User: The target is an ATP-dependent DNA ligase from Pseudomonadota: MKIKCIQSESFAIVGYEPSAIALGGIGRLLLAARKGDGLVYVGGVGTGFTQATGTALRKQMDKLIIDKPSLAMPLRKKGYRWIKPQLIAEIALRGWTDDGKLRHASYKGLRHDADEASVYRLR

The starting nanobody, numbered sequentially, is: QVQLQESGGGLVQPGGSLRLSCAASGSLYDVIREGWYRQTPGNQRELVATINGLGNTYYADSLKGRFTISRENAENTVYLQMNSLKPEDTAIYYCKYLSLTRDHLWKRYWGQGTQVTVSS

The predicted pose of the binder on its target:
């Protein structure tokens, strides 16, 4: 298959899974899109981090821990850590799965030049 | 109910300085971002500066280091120090707070705006 178009979009970070291997690292970053006045979970990203960038992001997220997800619909899974959704990530993706999750997503970095209005809006 | 009170606008000569303040009153559960925006007639409101709950700041490129956002947590007040003002900075300046509700949903609060006019 030839290279497909890569999309780049911004998502709110709503949580993470810790790395099972690297202490203080990120296994998966948990992402949400806007729908109305709420946030809807759109999946996770487990790639696009160096050890240094993952550790630095983890330190920021650990200051933002909250007891339940900032999501319009409940989501529970053992091992997830939820954060206040004030961090915006730029994500490379190659489309969406049939159930509305990011396909082949990769973390590109934090969006410092944007506010919450730049977060991807679902229909 | 939350109210935002902006102050510090006015008329100033080019090269001058102004300090805008925005005080929030009422029950804010958890503020995650404060910001300043500005608008000229016929144009969309544009982002000027933001500060988040971790103290990270952002400034629009057009400011060229002339503006500084800061926050005083004890009084729920955010400031915009504007130096080396130019006529193109003339606009209505609005503050915005982005907060979480107790249900952890985003809620936006906007001020009424304060006029800044830079004119010789």

All structures and outcomes here are computational predictions, not measurements.

What does L54M/Y58I do in the nanobody's CDR2?

Advisor: It ranks worse. Leu54 nestles against target Gln60, Lys63 and Leu64, whereas methionine only grazes Lys63 and Gln86. Ile58 keeps tyrosine's contacts with target His112 and Asp113 and adds Ala114. The lost leucine fit may matter, but the substitutions aren't separated.

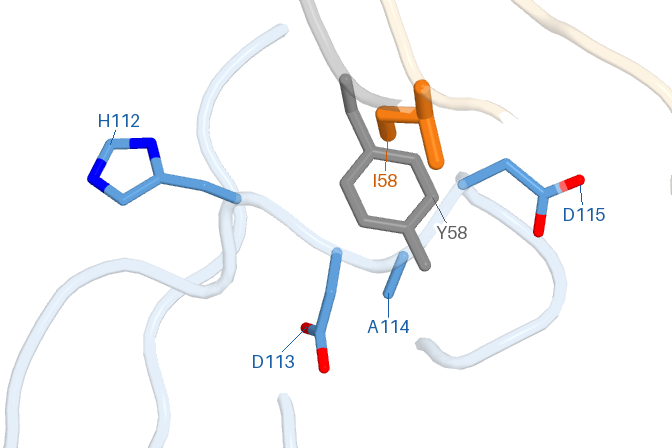
Y58I near target His112 and Asp113, with old side chains gray, new ones orange and target residues blue. Each close-up shows one of several predicted models, with close polar atoms joined by dashes; the text goes by what most predictions agree on, which may be fewer bonds.

User: And L98F/R108I, in CDR3?

Advisor: The ranking holds about level. Phe98 rests against target Glu116 as leucine does. Ile108 gives up arginine's salt bridge to Glu116, but also removes a positive charge near target Arg34. The binder's Arg33 takes over the bridge, perhaps compensating.

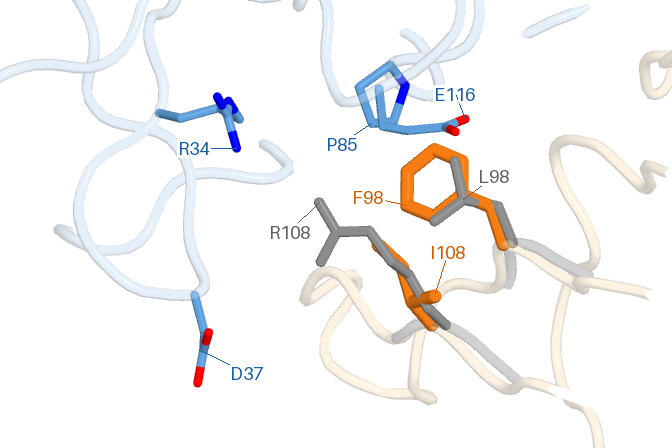
L98F/R108I near target Arg34 and Glu116.

User: What about I32Y/R33F, in CDR1?

Advisor: This variant ranks worse. Tyr32 trades isoleucine's contact with target Lys84 for Pro85, while keeping Gln86. Phenylalanine cannot make Arg33's hydrogen bond to the Gln86 backbone and only brushes target Asp115. Binder Asp30 and Leu100 also stop lying against Lys84, suggesting a looser fit there.

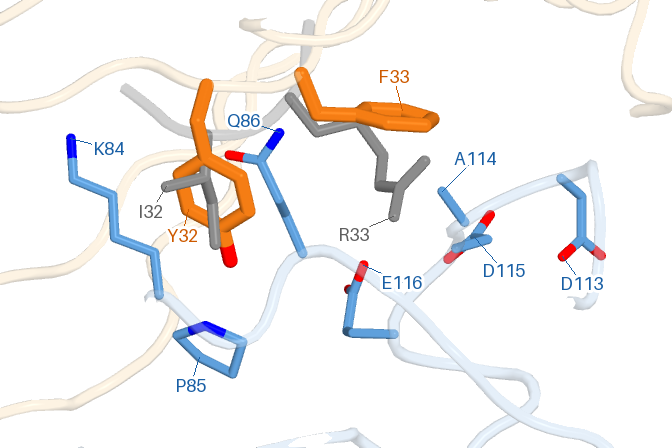
I32Y/R33F near target Lys84, Pro85, Gln86 and Asp115.

User: How does R33Y/N52Y, spanning CDR1 and CDR2, fare?

Advisor: It ranks about the same. Tyr33 also loses the bond to the target's Gln86 backbone, but contacts Asp115 and hydrogen-bonds to Glu116. Tyr52 meets Gln86 as asparagine does. Position 33 may tolerate a ring that still offers a polar group.

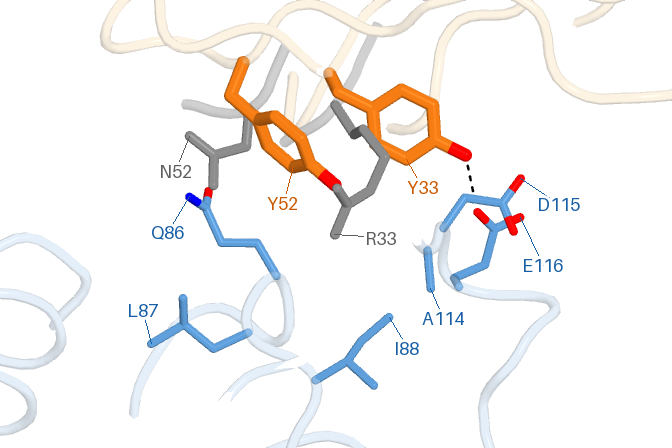
R33Y/N52Y near target Gln86, Asp115 and Glu116.

User: And Y58K/R108V, in CDR2 and CDR3?

Advisor: That ranks far worse. Lys58 keeps target Asp113 but loses His112, and Val108 drops arginine's bridge to Glu116. Since the variant with the similar Ile108 holds level, suspicion falls on replacing the broad ring at 58 with a flexible, charged chain.

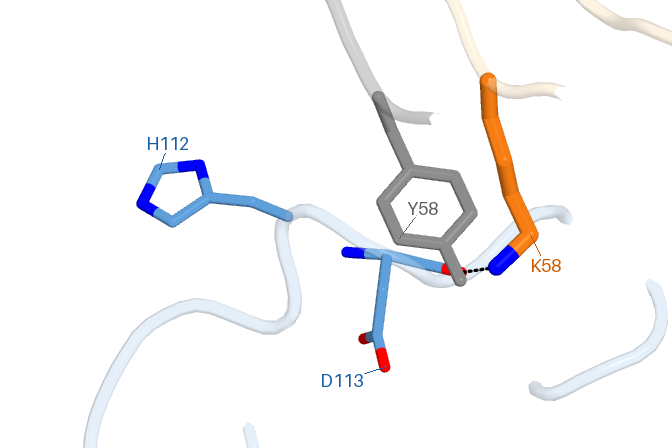
Y58K near target His112 and Asp113.

User: What happens with L54Y, in CDR2?

Advisor: The design ranks far worse. Tyrosine keeps leucine's contacts with target Lys63 and Leu64 but loses Gln60. Taken with the methionine variant, this suggests that this helix end suits a compact, branched side chain better than a longer or bulkier one.

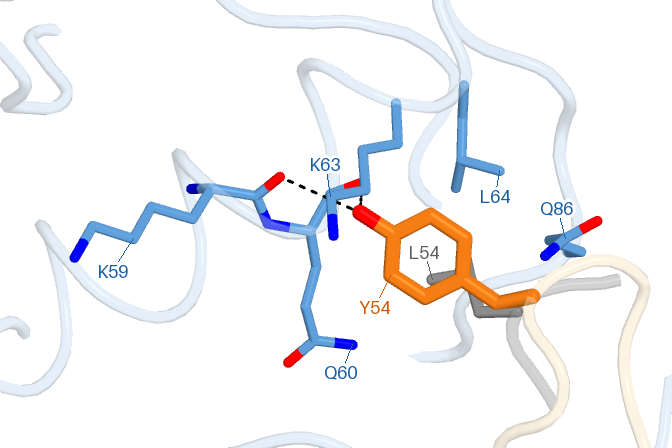
L54Y near target Gln60, Lys63 and Leu64.

User: What about N52L/Y58W, both in CDR2?

Advisor: It ranks better and becomes the best design so far. Leu52 still meets target Gln86, and Trp58 covers His112 and Asp113 with a larger ring. The backbones of binder Gly53 and Leu54 gain hydrogen bonds to Gln86, and binder Arg33 reaches Asp115. The loop seems better seated, though neither substitution can take sole credit.

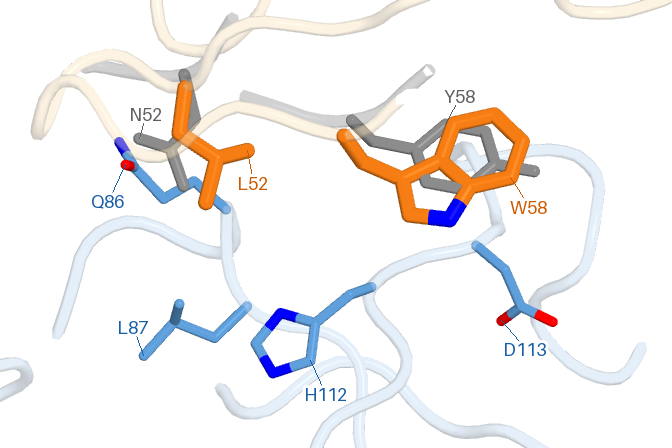
N52L/Y58W near target Gln86, His112 and Asp113.

User: Building on that, what does D103Y/W106M do in CDR3?

Advisor: The ranking is essentially unchanged. Asp103 only skims target Lys68, and tyrosine finds no lasting partner. Met106 keeps target Leu39 and Pro85 but loses tryptophan's contacts with Ala12, Arg34 and Glu116 and its bond to the Pro85 backbone. New hydrogen bonds, from binder His104 to Asp67 and binder Arg108 to the Asp37 backbone, may offset this.

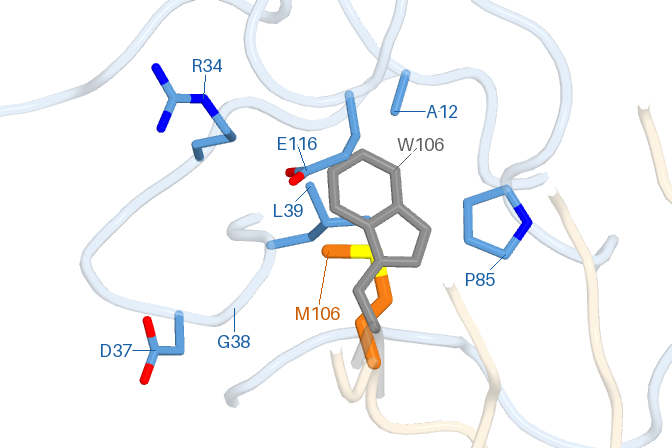
W106M near target Ala12, Arg34, Leu39 and Pro85.

User: And T50V/N56Y, in CDR2?

Advisor: This pair ranks worse. Thr50 and Asn56 lightly touch target His112 and Gln60, respectively, and neither replacement holds a contact. Binder Arg33 also leaves Asp115. Small polar residues may suit these edges, but such faint contacts explain little.

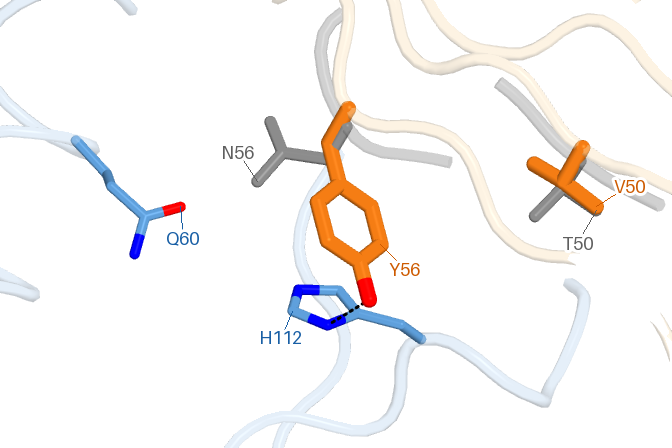
T50V/N56Y near target Gln60 and His112.

User: How about K96R/L105Y, in CDR3?

Advisor: The result ranks far worse. Lys96 bridges both target Asp115 and Glu116, while arginine, despite the same charge, reaches only Glu116. Position 105 moves from target Leu71 to Gly38, and binder Leu54 and His104 each lose a hydrogen bond. Either substitution could be responsible.

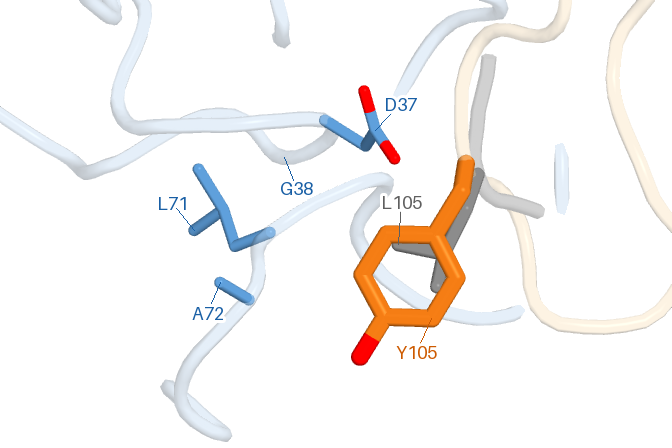
L105Y near target Gly38 and Leu71.

User: And L98P/L105Y, also in CDR3?

Advisor: It ranks far worse. Leu98 and Leu105 lie against target Glu116 and Leu71, but the variant's placement is too uncertain to assign new contacts. Proline restricts the backbone and removes its hydrogen-bond donor, so it may distort the loop.

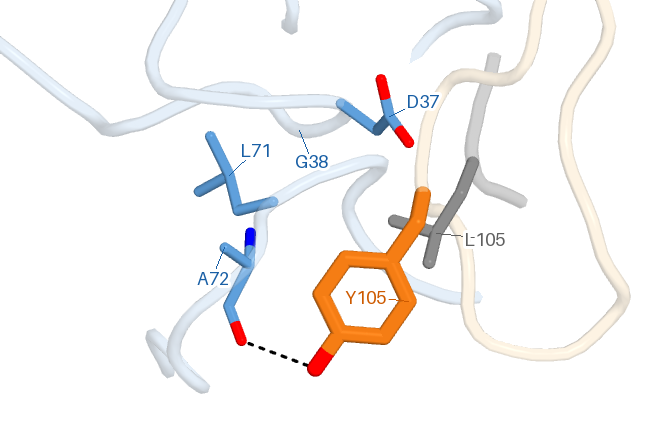
L105Y with target Asp37, Gly38, Leu71 and Ala72.

User: What does H104G/L105Y do in that loop?

Advisor: It ranks worse. His104 lies along target Ile66, Lys68 and Ser70, hydrogen-bonding to the last two, whereas glycine just grazes Ser70. Tyr105 exchanges target Leu71 for Asp37, Gly38 and Ala72. All three Tyr105 variants fall behind, though each carries another substitution.

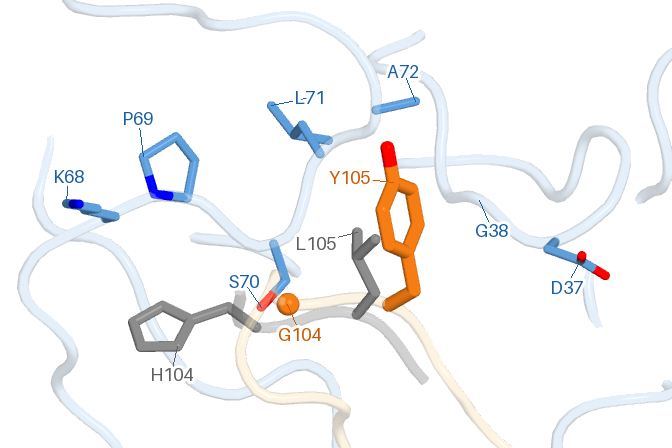
H104G/L105Y near target Gly38, Lys68, Ser70 and Ala72.

User: And H104Y/L105K, at the same positions?

Advisor: This ranks better, making it the best design so far. Tyr104 keeps histidine's contacts with target Ile66, Lys68 and Ser70, and swaps the bond to the Lys68 backbone for one to Asp67. Lys105 leaves target Leu71 and only brushes Ser70. Tyrosine's longer reach is a plausible cause, but lysine may contribute.

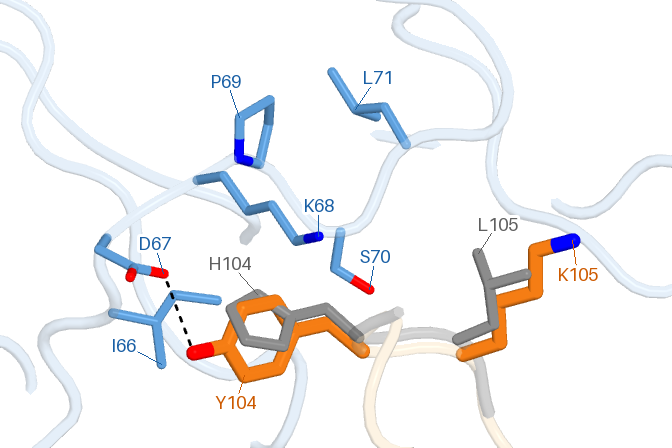
H104Y/L105K near target Ile66, Asp67, Lys68 and Ser70.

User: From there, what does Y104A do in CDR3?

Advisor: The variant ranks far worse. Alanine retains only target Ser70, losing Ile66, Lys68 and both hydrogen bonds, and binder Asp103 loses a salt bridge to Lys68. Like the glycine variant, this suggests that the target loop needs a sizeable ring against it.

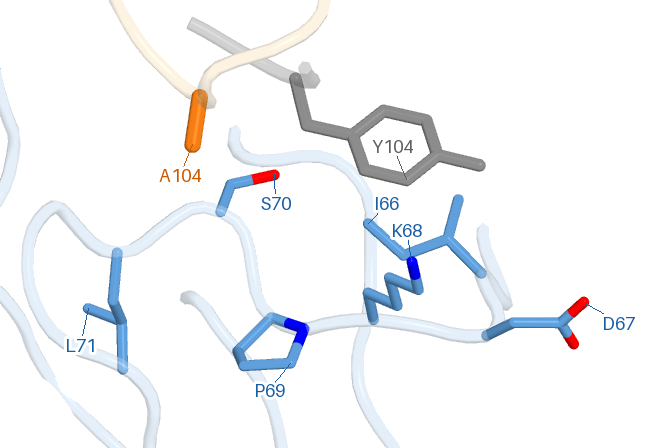
Y104A near target Ile66, Asp67, Lys68 and Ser70.

User: What about E34S, in CDR1?

Advisor: It ranks better and is carried forward. Neither glutamate nor serine has a persistent target contact. Binder Lys105 gains a hydrogen bond to the target's Leu71 backbone, while binder Arg33 loses Asp115 and Arg108 loses its bridge to Glu116. These shifts don't clearly explain the gain; removing negative charge from a face that meets acidic residues might help.

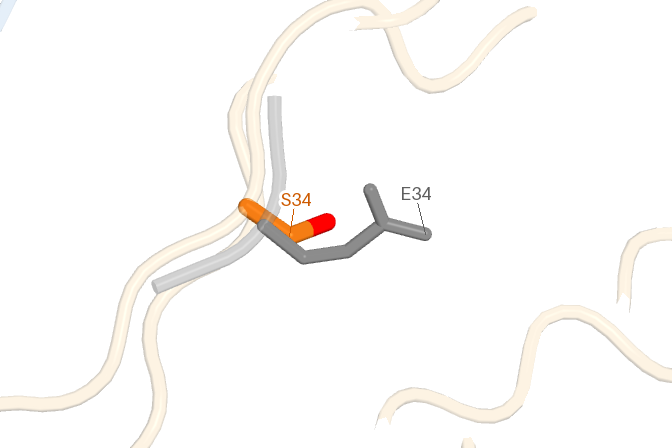
E34S, with no target residue close enough to be drawn.

User: Which design is best overall, and what does this target want?

Advisor: The best carries E34S/N52L/Y58W/H104Y/L105K and ranks far better than the start, with a confidently predicted interface: QVQLQESGGGLVQPGGSLRLSCAASGSLYDVIRSGWYRQTPGNQRELVATILGLGNTWYADSLKGRFTISRENAENTVYLQMNSLKPEDTAIYYCKYLSLTRDYKWKRYWGQGTQVTVSS

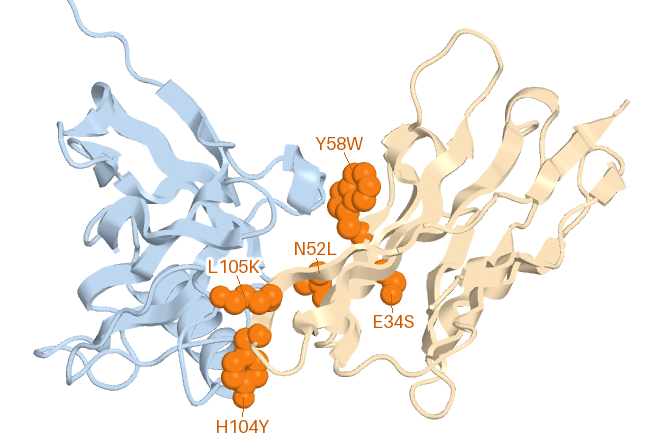
The final complex, with the target pale blue, the binder pale orange and substituted side chains as orange spheres.

The predictions favor aromatic residues at binder positions 58 and 104: tryptophan over target His112 and Asp113, and tyrosine along the Ile66 to Ser70 loop. They favor leucine at 54 against target Gln60, Lys63 and Leu64, and serine over glutamate at 34. Leu52 and Lys105 belong to improved pairs, with their own contributions unresolved.

Polar partners complete the modelled interface: binder Asp30 with target Lys84, Arg33 with the Gln86 backbone, and Tyr37 and Lys96 with the acidic Asp115 and Glu116 patch. Binder Trp106 touches much of the target, yet it and Arg108 can each be replaced in a paired variant at little apparent cost.

The clearest things to avoid are tyrosine at 54 and alanine at 104. On evidence from pairs only, the predictions also disfavor lysine at 58, arginine at 96, proline at 98, glycine at 104 and tyrosine at 105.